# Fitting a helical minibinder to an archaeal aromatic ring hydroxylase

The surface that the binder covered on its target, an aromatic ring hydroxylase from Archaea, consisted mostly of loops. One loop placed acidic side chains beside hydrophobic ones, neighboring loops contributed aromatic and polar groups, and a helix near the C-terminus ran out into a short tail.

Target sequence: MVDKDTVLEKLKEVYDPEIPFNIVDLGFIRDVVIDENGNVTVKMVLTSPFCPMMRYIIGNIKSKVREIKGVNEVNVVILDERWNPDMMSDEVKKKLGFTD

Starting 91-residue minibinder: DKKRIKRVIKNFMMAFYYLRQEPSESNFRRAKKYMKVARDLAKKTSSEELREKIDELYDEVEGGTPDDIEELRREMTKFFRAFAKELEEED

Co-folded model of the target and the binder:
Amino acid sequence: MVDKDTVLEKLKEVYDPEIPFNIVDLGFIRDVVIDENGNVTVKMVLTSPFCPMMRYIIGNIKSKVREIKGVNEVNVVILDERWNPDMMSDEVKKKLGFTD
Amino acid sequence: DKKRIKRVIKNFMMAFYYLRQEPSESNFRRAKKYMKVARDLAKKTSSEELREKIDELYDEVEGGTPDDIEELRREMTKFFRAFAKELEEED
């Protein structure tokens, strides 16, 4: 059975086309839900509701998650919450000067 | 100097963030404000390369309009990728 950690590790292979960090470290991924049939729902936020890169990123998420053995359908849900810099991993925040 | 460089990058990132928002005079004005802070901070670093690259980006943003956003984002992406590569190579 596919687990959440495996999906999250795979999602680290997906990058924002303009911000050169993976979407997990950028804090774009808020939740991963996996049902008993191997259907994966990825819940994410956008940096902007007008992000022209959204379709590209979503397509890459679906492509990468489908590579995992046991995954059936992959759905991506865009949450109402707007991305902000505090959502980035501690390491990326430190690298970009948002924390000491 | 590392502390100053990080402050430059933070302000650059904030400018980039506003250029990715809905195209508007307000968001573009905020991007200009952050690029001016980044430029002023870069002048205080010992890195000639950082000063030159940030000053170039500042001039492009300051002289631009919201119609220029796609080109500005392209140039800023090049800088961001070069910076990120340097982080991967740090000793």
């Amino acid at each position: 059975m596919v687990d959440k950690d495996t999906v999250l590790e795979k999602l680290k292979e997906v990058y924002d086309p303009e911000i050169p960090f993976n979407i997990v470290d950028l804090g774009f991924i808020r939740d991963v839900v996996i049902d008993e049939n191997g259907n994966v729902t990825v819940k994410m936020v956008l940096t902007s509701p007008f992000c022209p890169m959204m379709r590209y990123i979503i397509g890459n998420i679906k492509s990468k998650v489908r590579e995992i053995k046991g995954v059936n359908e992959v759905n991506v849900v865009i949450l109402d919450e707007r991305w902000n810099p505090d959502m980035m991993s501690d390491e990326v925040k430190k690298k970009l000067g948002f924390t000491d | 100097d590392k502390k100053r460089i990080k402050r430059v990058i933070k302000n650059f990132m904030m400018a980039f963030y506003y250029l990715r928002q809905e195209p508007s005079e307000s968001n573009f004005r905020r991007a200009k404000k952050y690029m001016k802070v980044a430029r002023d901070l870069a002048k205080k670093t010992s890195s000639e390369e950082l000063r030159e690259k940030i000053d170039e980006l500042y001039d492009e943003v300051e002289g631009g309009t919201p119609d220029d956003i796609e080109e500005l984002r392209r140039e800023m992406t090049k800088f961001f990728r070069a910076f990120a590569k340097e982080l991967e190579e740090e000793d």

All structures and outcomes here were computed, and none was measured. Each mutant was compared with its parent, the best design up to that point.

Binder helices 1 and 4 supplied most of the starting interface. The binder's Arg20 and Arg73 met the acidic loop, its Phe80 lay against hydrophobic residues, and its Lys6 and Lys10 engaged the target's C-terminal segment.

## The acidic loop and the flanking contacts

R20K left predicted binding about unchanged and was not retained. On helix 1, Arg20 had formed salt bridges with target Asp16 and Glu18, whereas lysine bridged only to Glu18 and still touched Ile19. A positive charge paired with Glu18 apparently sufficed.

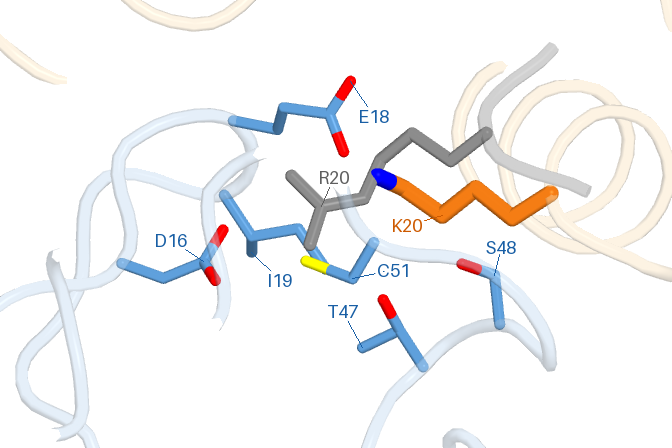
R20K is shown with the old side chain in gray, the new one in orange, and target residues including Asp16, Glu18 and Ile19 in blue. The close-ups each come from a single predicted structure, whose polar contacts are dashed; a bond that most other predictions lack is treated as absent in the text.

K6E/Q21S/T77L was far inferior by the score. In the parent, Lys6 had hydrogen-bonded to the backbone of target Lys94, the loop residue Gln21 had hydrogen-bonded to target Thr47 and Arg82, and Thr77 on helix 4 had touched target Glu18. The mutant could not be placed reliably, and the three effects could not be separated.

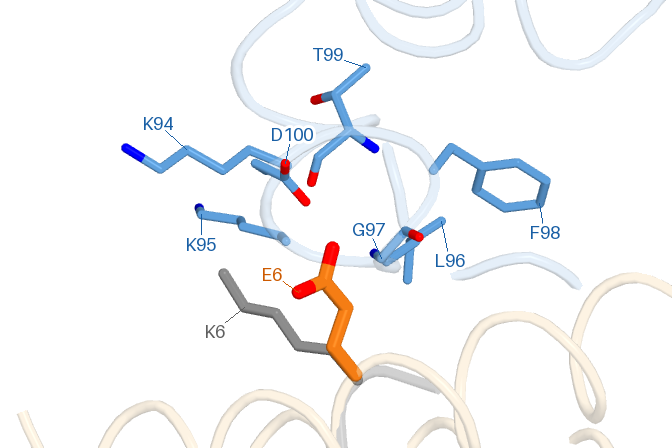
K6E is overlaid on the parent's pose, beside target residues Lys94 to Asp100.

With Y17Q/T77R/R81V, the modelled interface deteriorated sharply. The substitutions removed a helix 1 ring that had rested on target Trp83, put a long cation beside target Glu18, and replaced a helix 4 arginine bonded to the backbone of target Pro17. No dependable binding geometry emerged, and any of these changes might have been responsible.

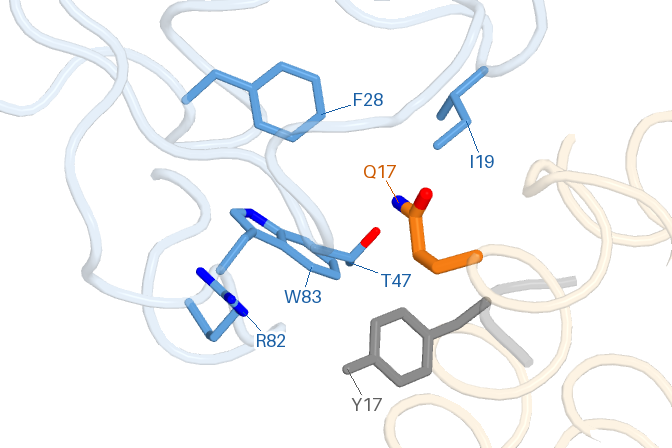
Y17Q is shown near target Thr47, Arg82 and Trp83.

L87Q greatly reduced predicted binding. Leu87 on helix 4 had leaned against target Lys95, and glutamine touched both Lys95 and Leu96. However, binder Lys6 lost its backbone hydrogen bond, and binder Ile9 exchanged target Leu96 for Phe98. The polar amide may have unsettled the fit around the C-terminal segment, despite a new salt bridge from binder Lys10 to target Asp86.

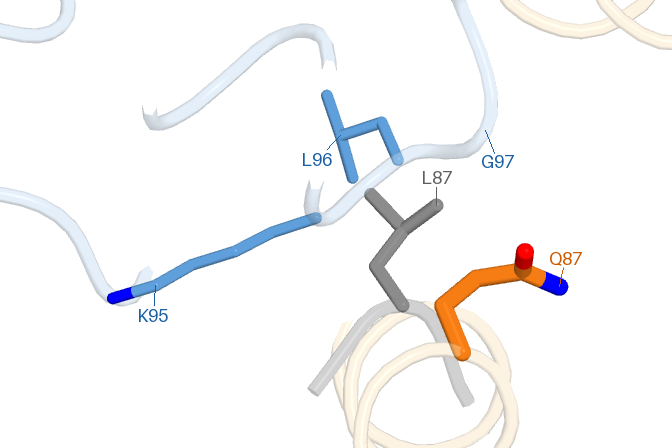
L87Q is shown with target Lys95, Leu96 and Gly97, with the parent overlaid on the mutant's pose.

Y17W/R20H/R73I underperformed badly in silico. Tryptophan added a hydrogen bond to the backbone of target Trp83 and reached Asn84 and Pro85. His20, however, offered target Glu18 a hydrogen bond in place of arginine's salt bridges, and Ile73 only grazed it. The lost charge pairing probably outweighed any benefit from the larger ring.

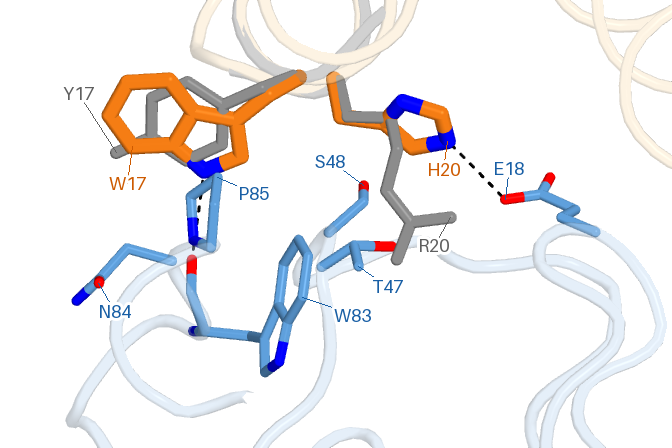
R20H and Y17W are shown near target Glu18, Thr47 and Trp83, with the parent overlaid on the mutant's pose.

R73Y was computed to be highly unfavorable. Arg73 had reached from helix 4 to form a salt bridge with target Glu18, and the tyrosine mutant found no convincing position on the target. A neutral ring was presumably a poor partner for the carboxylate.

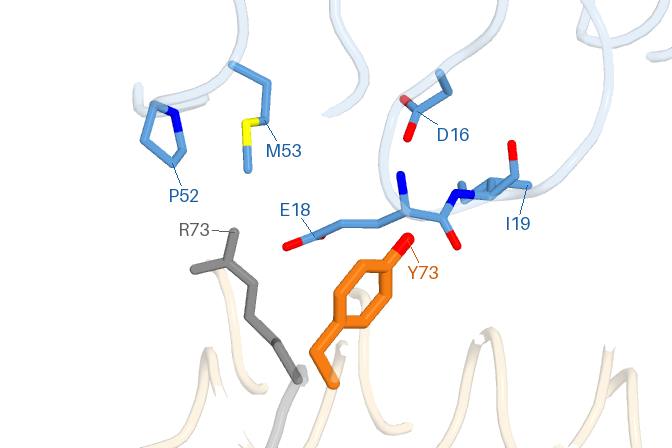
R73Y is overlaid on the parent's pose near target Glu18, Pro52 and Met53.

## Helix 1, from the target's tail to its acidic loop

K6E alone lowered predicted binding steeply. Glutamate touched target Phe98, giving up lysine's hydrogen bond to the Lys94 backbone and its contact with Gly97. The binder shifted, and its Ile9 and Met13 left target Leu96 and Ile19, respectively. Exposed carbonyls at the end of a helix generally suit a cation, which may explain the result. This substitution could also have been enough to impair K6E/Q21S/T77L.

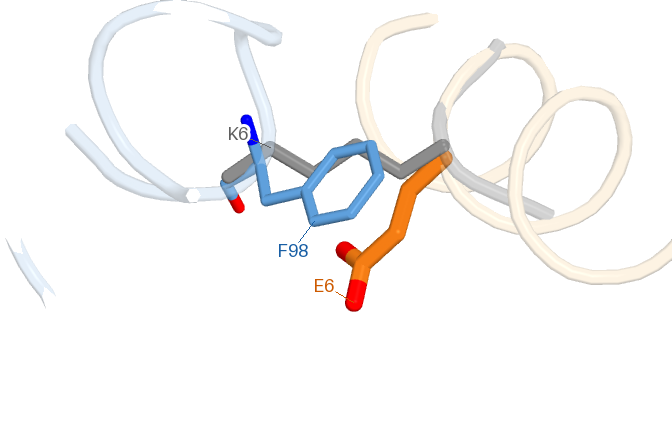
K6E is shown beside target Phe98, with the parent overlaid on the mutant's pose.

M13A/F16L/R20H proved much inferior by the score. Met13 had touched target Ile19 and Phe98, and Phe16 had covered target Glu18 and Ile19. Shrinking both while removing arginine's charge plausibly weakened packing and electrostatics together, although the model was too uncertain to show new contacts.

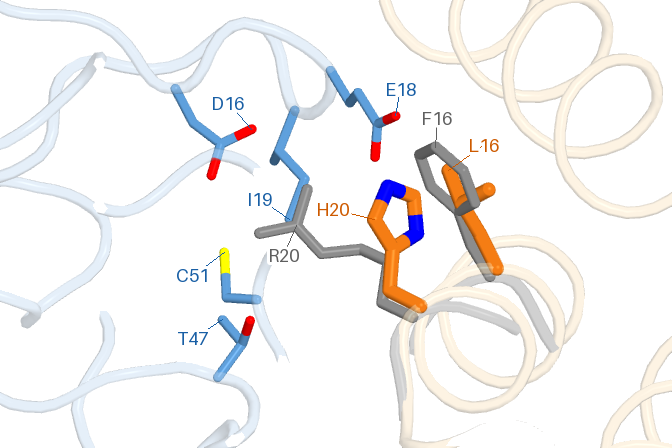
R20H and F16L are overlaid on the parent's pose near target Asp16, Glu18 and Ile19.

Under R20E, predicted binding was severely reduced. No reliable complex was obtained with a carboxylate where arginine had paired with target Asp16 and Glu18. Since lysine had been tolerated, charge repulsion was the likely cause.

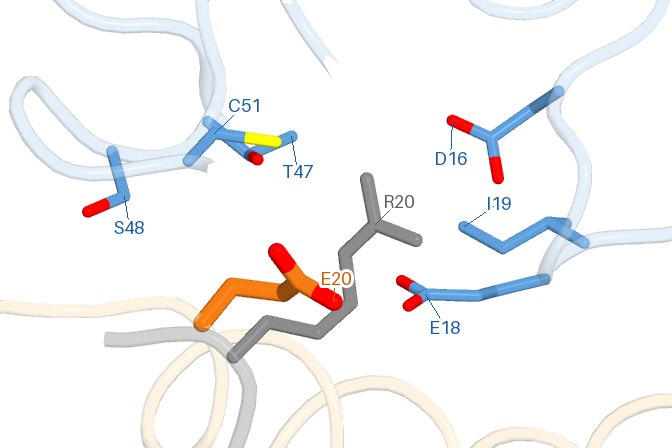
R20E is shown with target Asp16, Glu18 and Ile19.

## The hydrophobic patch and its charged border

F80V underperformed the parent in silico. Phe80 had spanned target Ile19, Pro20, Phe21 and Leu96, but valine reached only Pro20, with which binder Ala84 also lost contact. Valine seemed too small to connect the loop with the C-terminal helix.

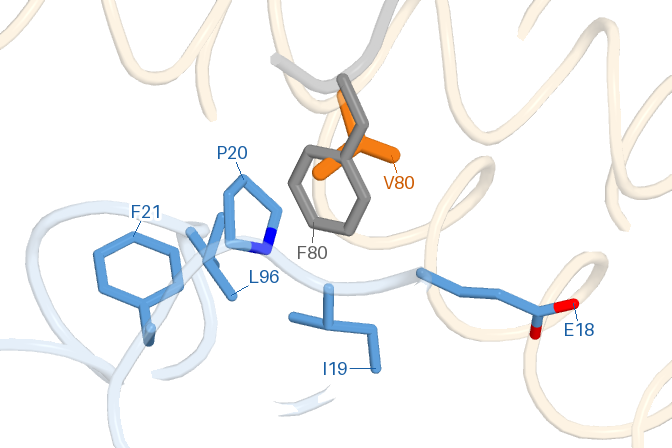
F80V is shown among target Ile19, Pro20, Phe21 and Leu96.

R73A made the modelled interface deteriorate drastically. Alanine could supply neither arginine's reach nor its salt bridge to target Glu18, and the binder's placement became uncertain. A small replacement had now fared as poorly as a bulky one, suggesting that the missing interaction mattered more than crowding.

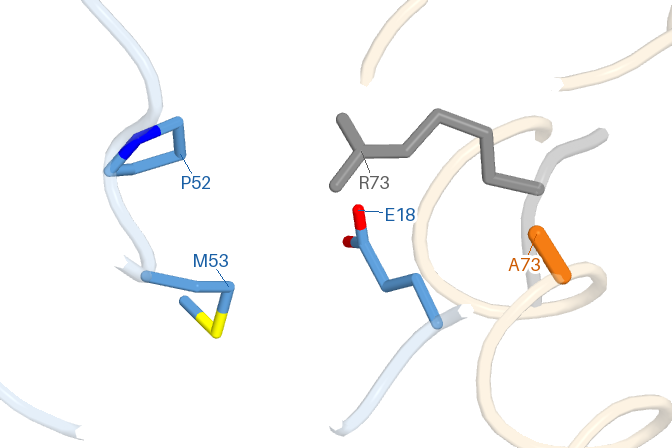
R73A is shown with target Glu18, Pro52 and Met53.

F16L/R20K/E22K was computed to be strongly unfavorable. Lys20 kept a salt bridge to target Glu18, but Leu16 lost steady contact with target Glu18 and Ile19, as did the loop residue Lys22 with target Phe50. Binder Lys6 also lost its hydrogen bond. Because R20K alone had been about neutral, the penalty probably came from one or both of the other substitutions, or from the combination.

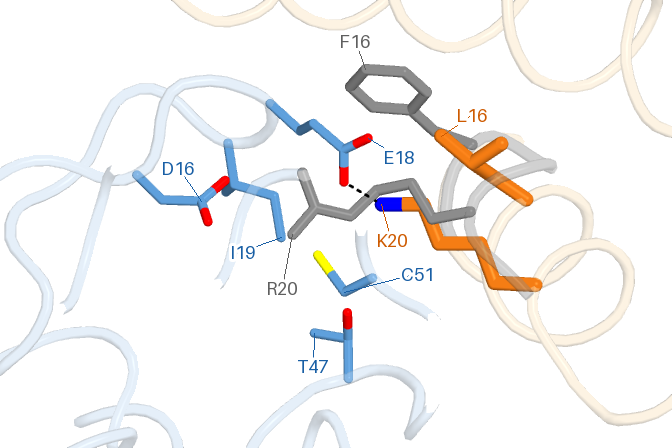
R20K and F16L are shown near target Asp16, Glu18 and Ile19.

## Helix 4 and the rim of the interface

M76F improved predicted binding, and this mutant became the parent. Neither side chain at this helix 4 position made steady contact with the target, and the only contact change was that binder Phe16 left target Ile19. The contacts therefore did not explain the gain; better packing within the binder was one possibility.

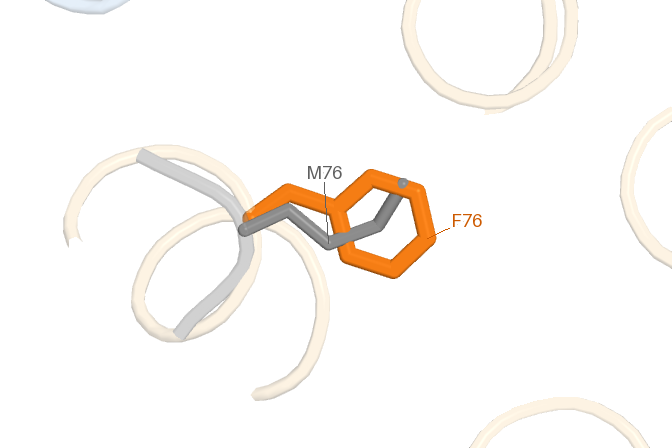
M76F is shown with no target residue near enough to be drawn.

I9M/K10R/E70M outperformed that parent in silico and was carried forward along with M76F. Met9 only brushed target Leu96, against which isoleucine had rested. Arg10 preserved lysine's main-chain hydrogen bond to target Leu96 and its contacts with Gly97 and Phe98. On helix 4, Met70 settled against target Phe50, whereas glutamate had lacked a steady partner. Methionine suits an aromatic face, making this a plausible source of the gain, but no mutant isolated it.

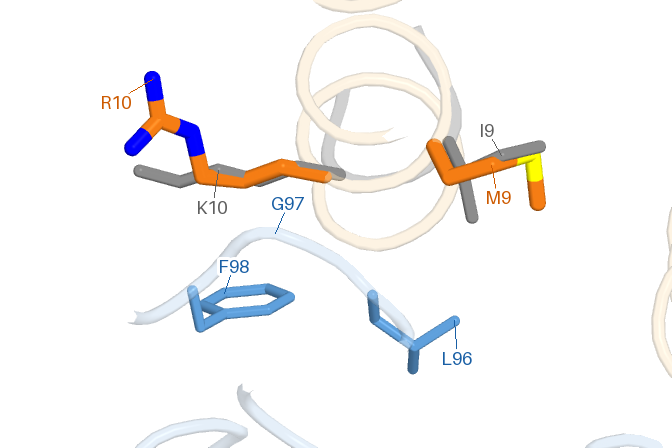
K10R and I9M are shown beside target Leu96, Gly97 and Phe98.

## The loop after helix 1 and the approach to target Glu18

Q21F was inferior to the new parent by the score. Glutamine's hydrogen bond to target Arg82 gave way to ring contacts with target Ile19, Phe28, Thr47 and Trp83. Next door, binder Arg20 gained a hydrogen bond to target Thr47 but lost its interactions with Ile19 and Ser48. The added packing apparently did not repay these losses.

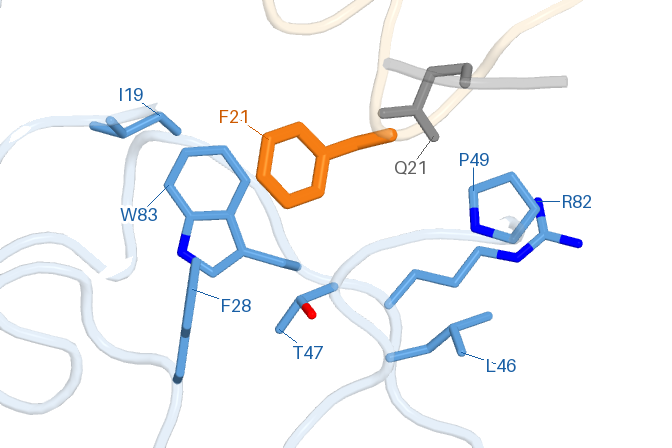
Q21F is shown among target Ile19, Phe28, Thr47, Arg82 and Trp83.

R73H reduced predicted binding. Histidine still touched target Glu18 and hydrogen-bonded to it, but the salt bridge was gone. The mostly neutral imidazole seemed to replace arginine only in part.

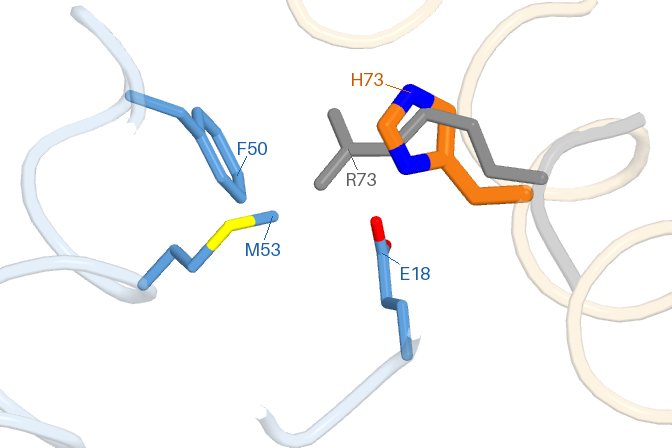
R73H is shown with target Glu18, Phe50 and Met53.

When R73Y was made in the current parent, the modelled interface deteriorated greatly. As before, removing the arginine that paired with target Glu18 left no trustworthy binding geometry. The gains elsewhere had evidently not made that pairing dispensable.

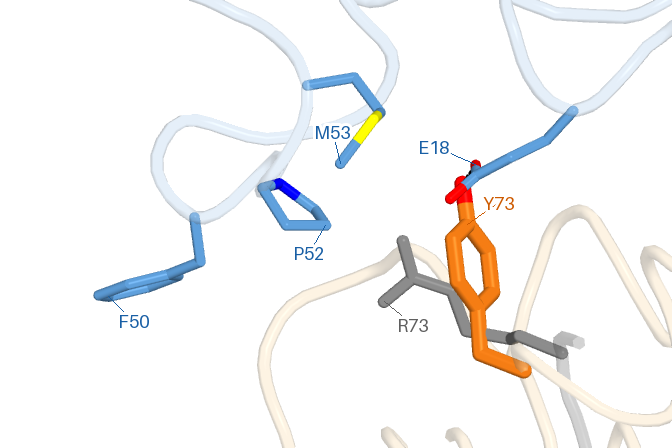
R73Y is shown with target Glu18, Phe50, Pro52 and Met53.

## The interface as a whole

The best design carried I9M/K10R/E70M/M76F. It was far superior to the starting design by the score, and its interface was predicted with confidence.

Final sequence: DKKRIKRVMRNFMMAFYYLRQEPSESNFRRAKKYMKVARDLAKKTSSEELREKIDELYDEVEGGTPDDIMELRREFTKFFRAFAKELEEED

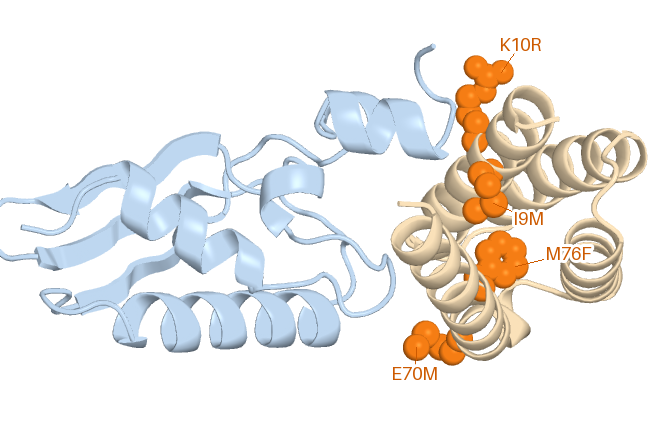
The final complex is shown with the target in pale blue, the binder in pale orange, and side chains that differ from the start as orange spheres.

The predictions favored positive charges facing target Asp16 and Glu18, with arginine or lysine at binder position 20 and arginine at 73. They favored the binder's large Phe80 over the hydrophobic patch, its Lys6 and Leu87 against the C-terminal helix, and its polar Gln21 beside target Arg82. Binder Phe76 was preferred although it made no steady target contact. Support for the binder's Met13, Phe16, Tyr17 and Met70 as packing residues was less direct, because they changed only in combinations.

The changes to avoid, according to the predictions, were neutral or acidic replacements for the cations at the acidic loop, an acid at binder position 6, a small side chain at 80, a polar amide at 87, and a nonpolar ring at 21.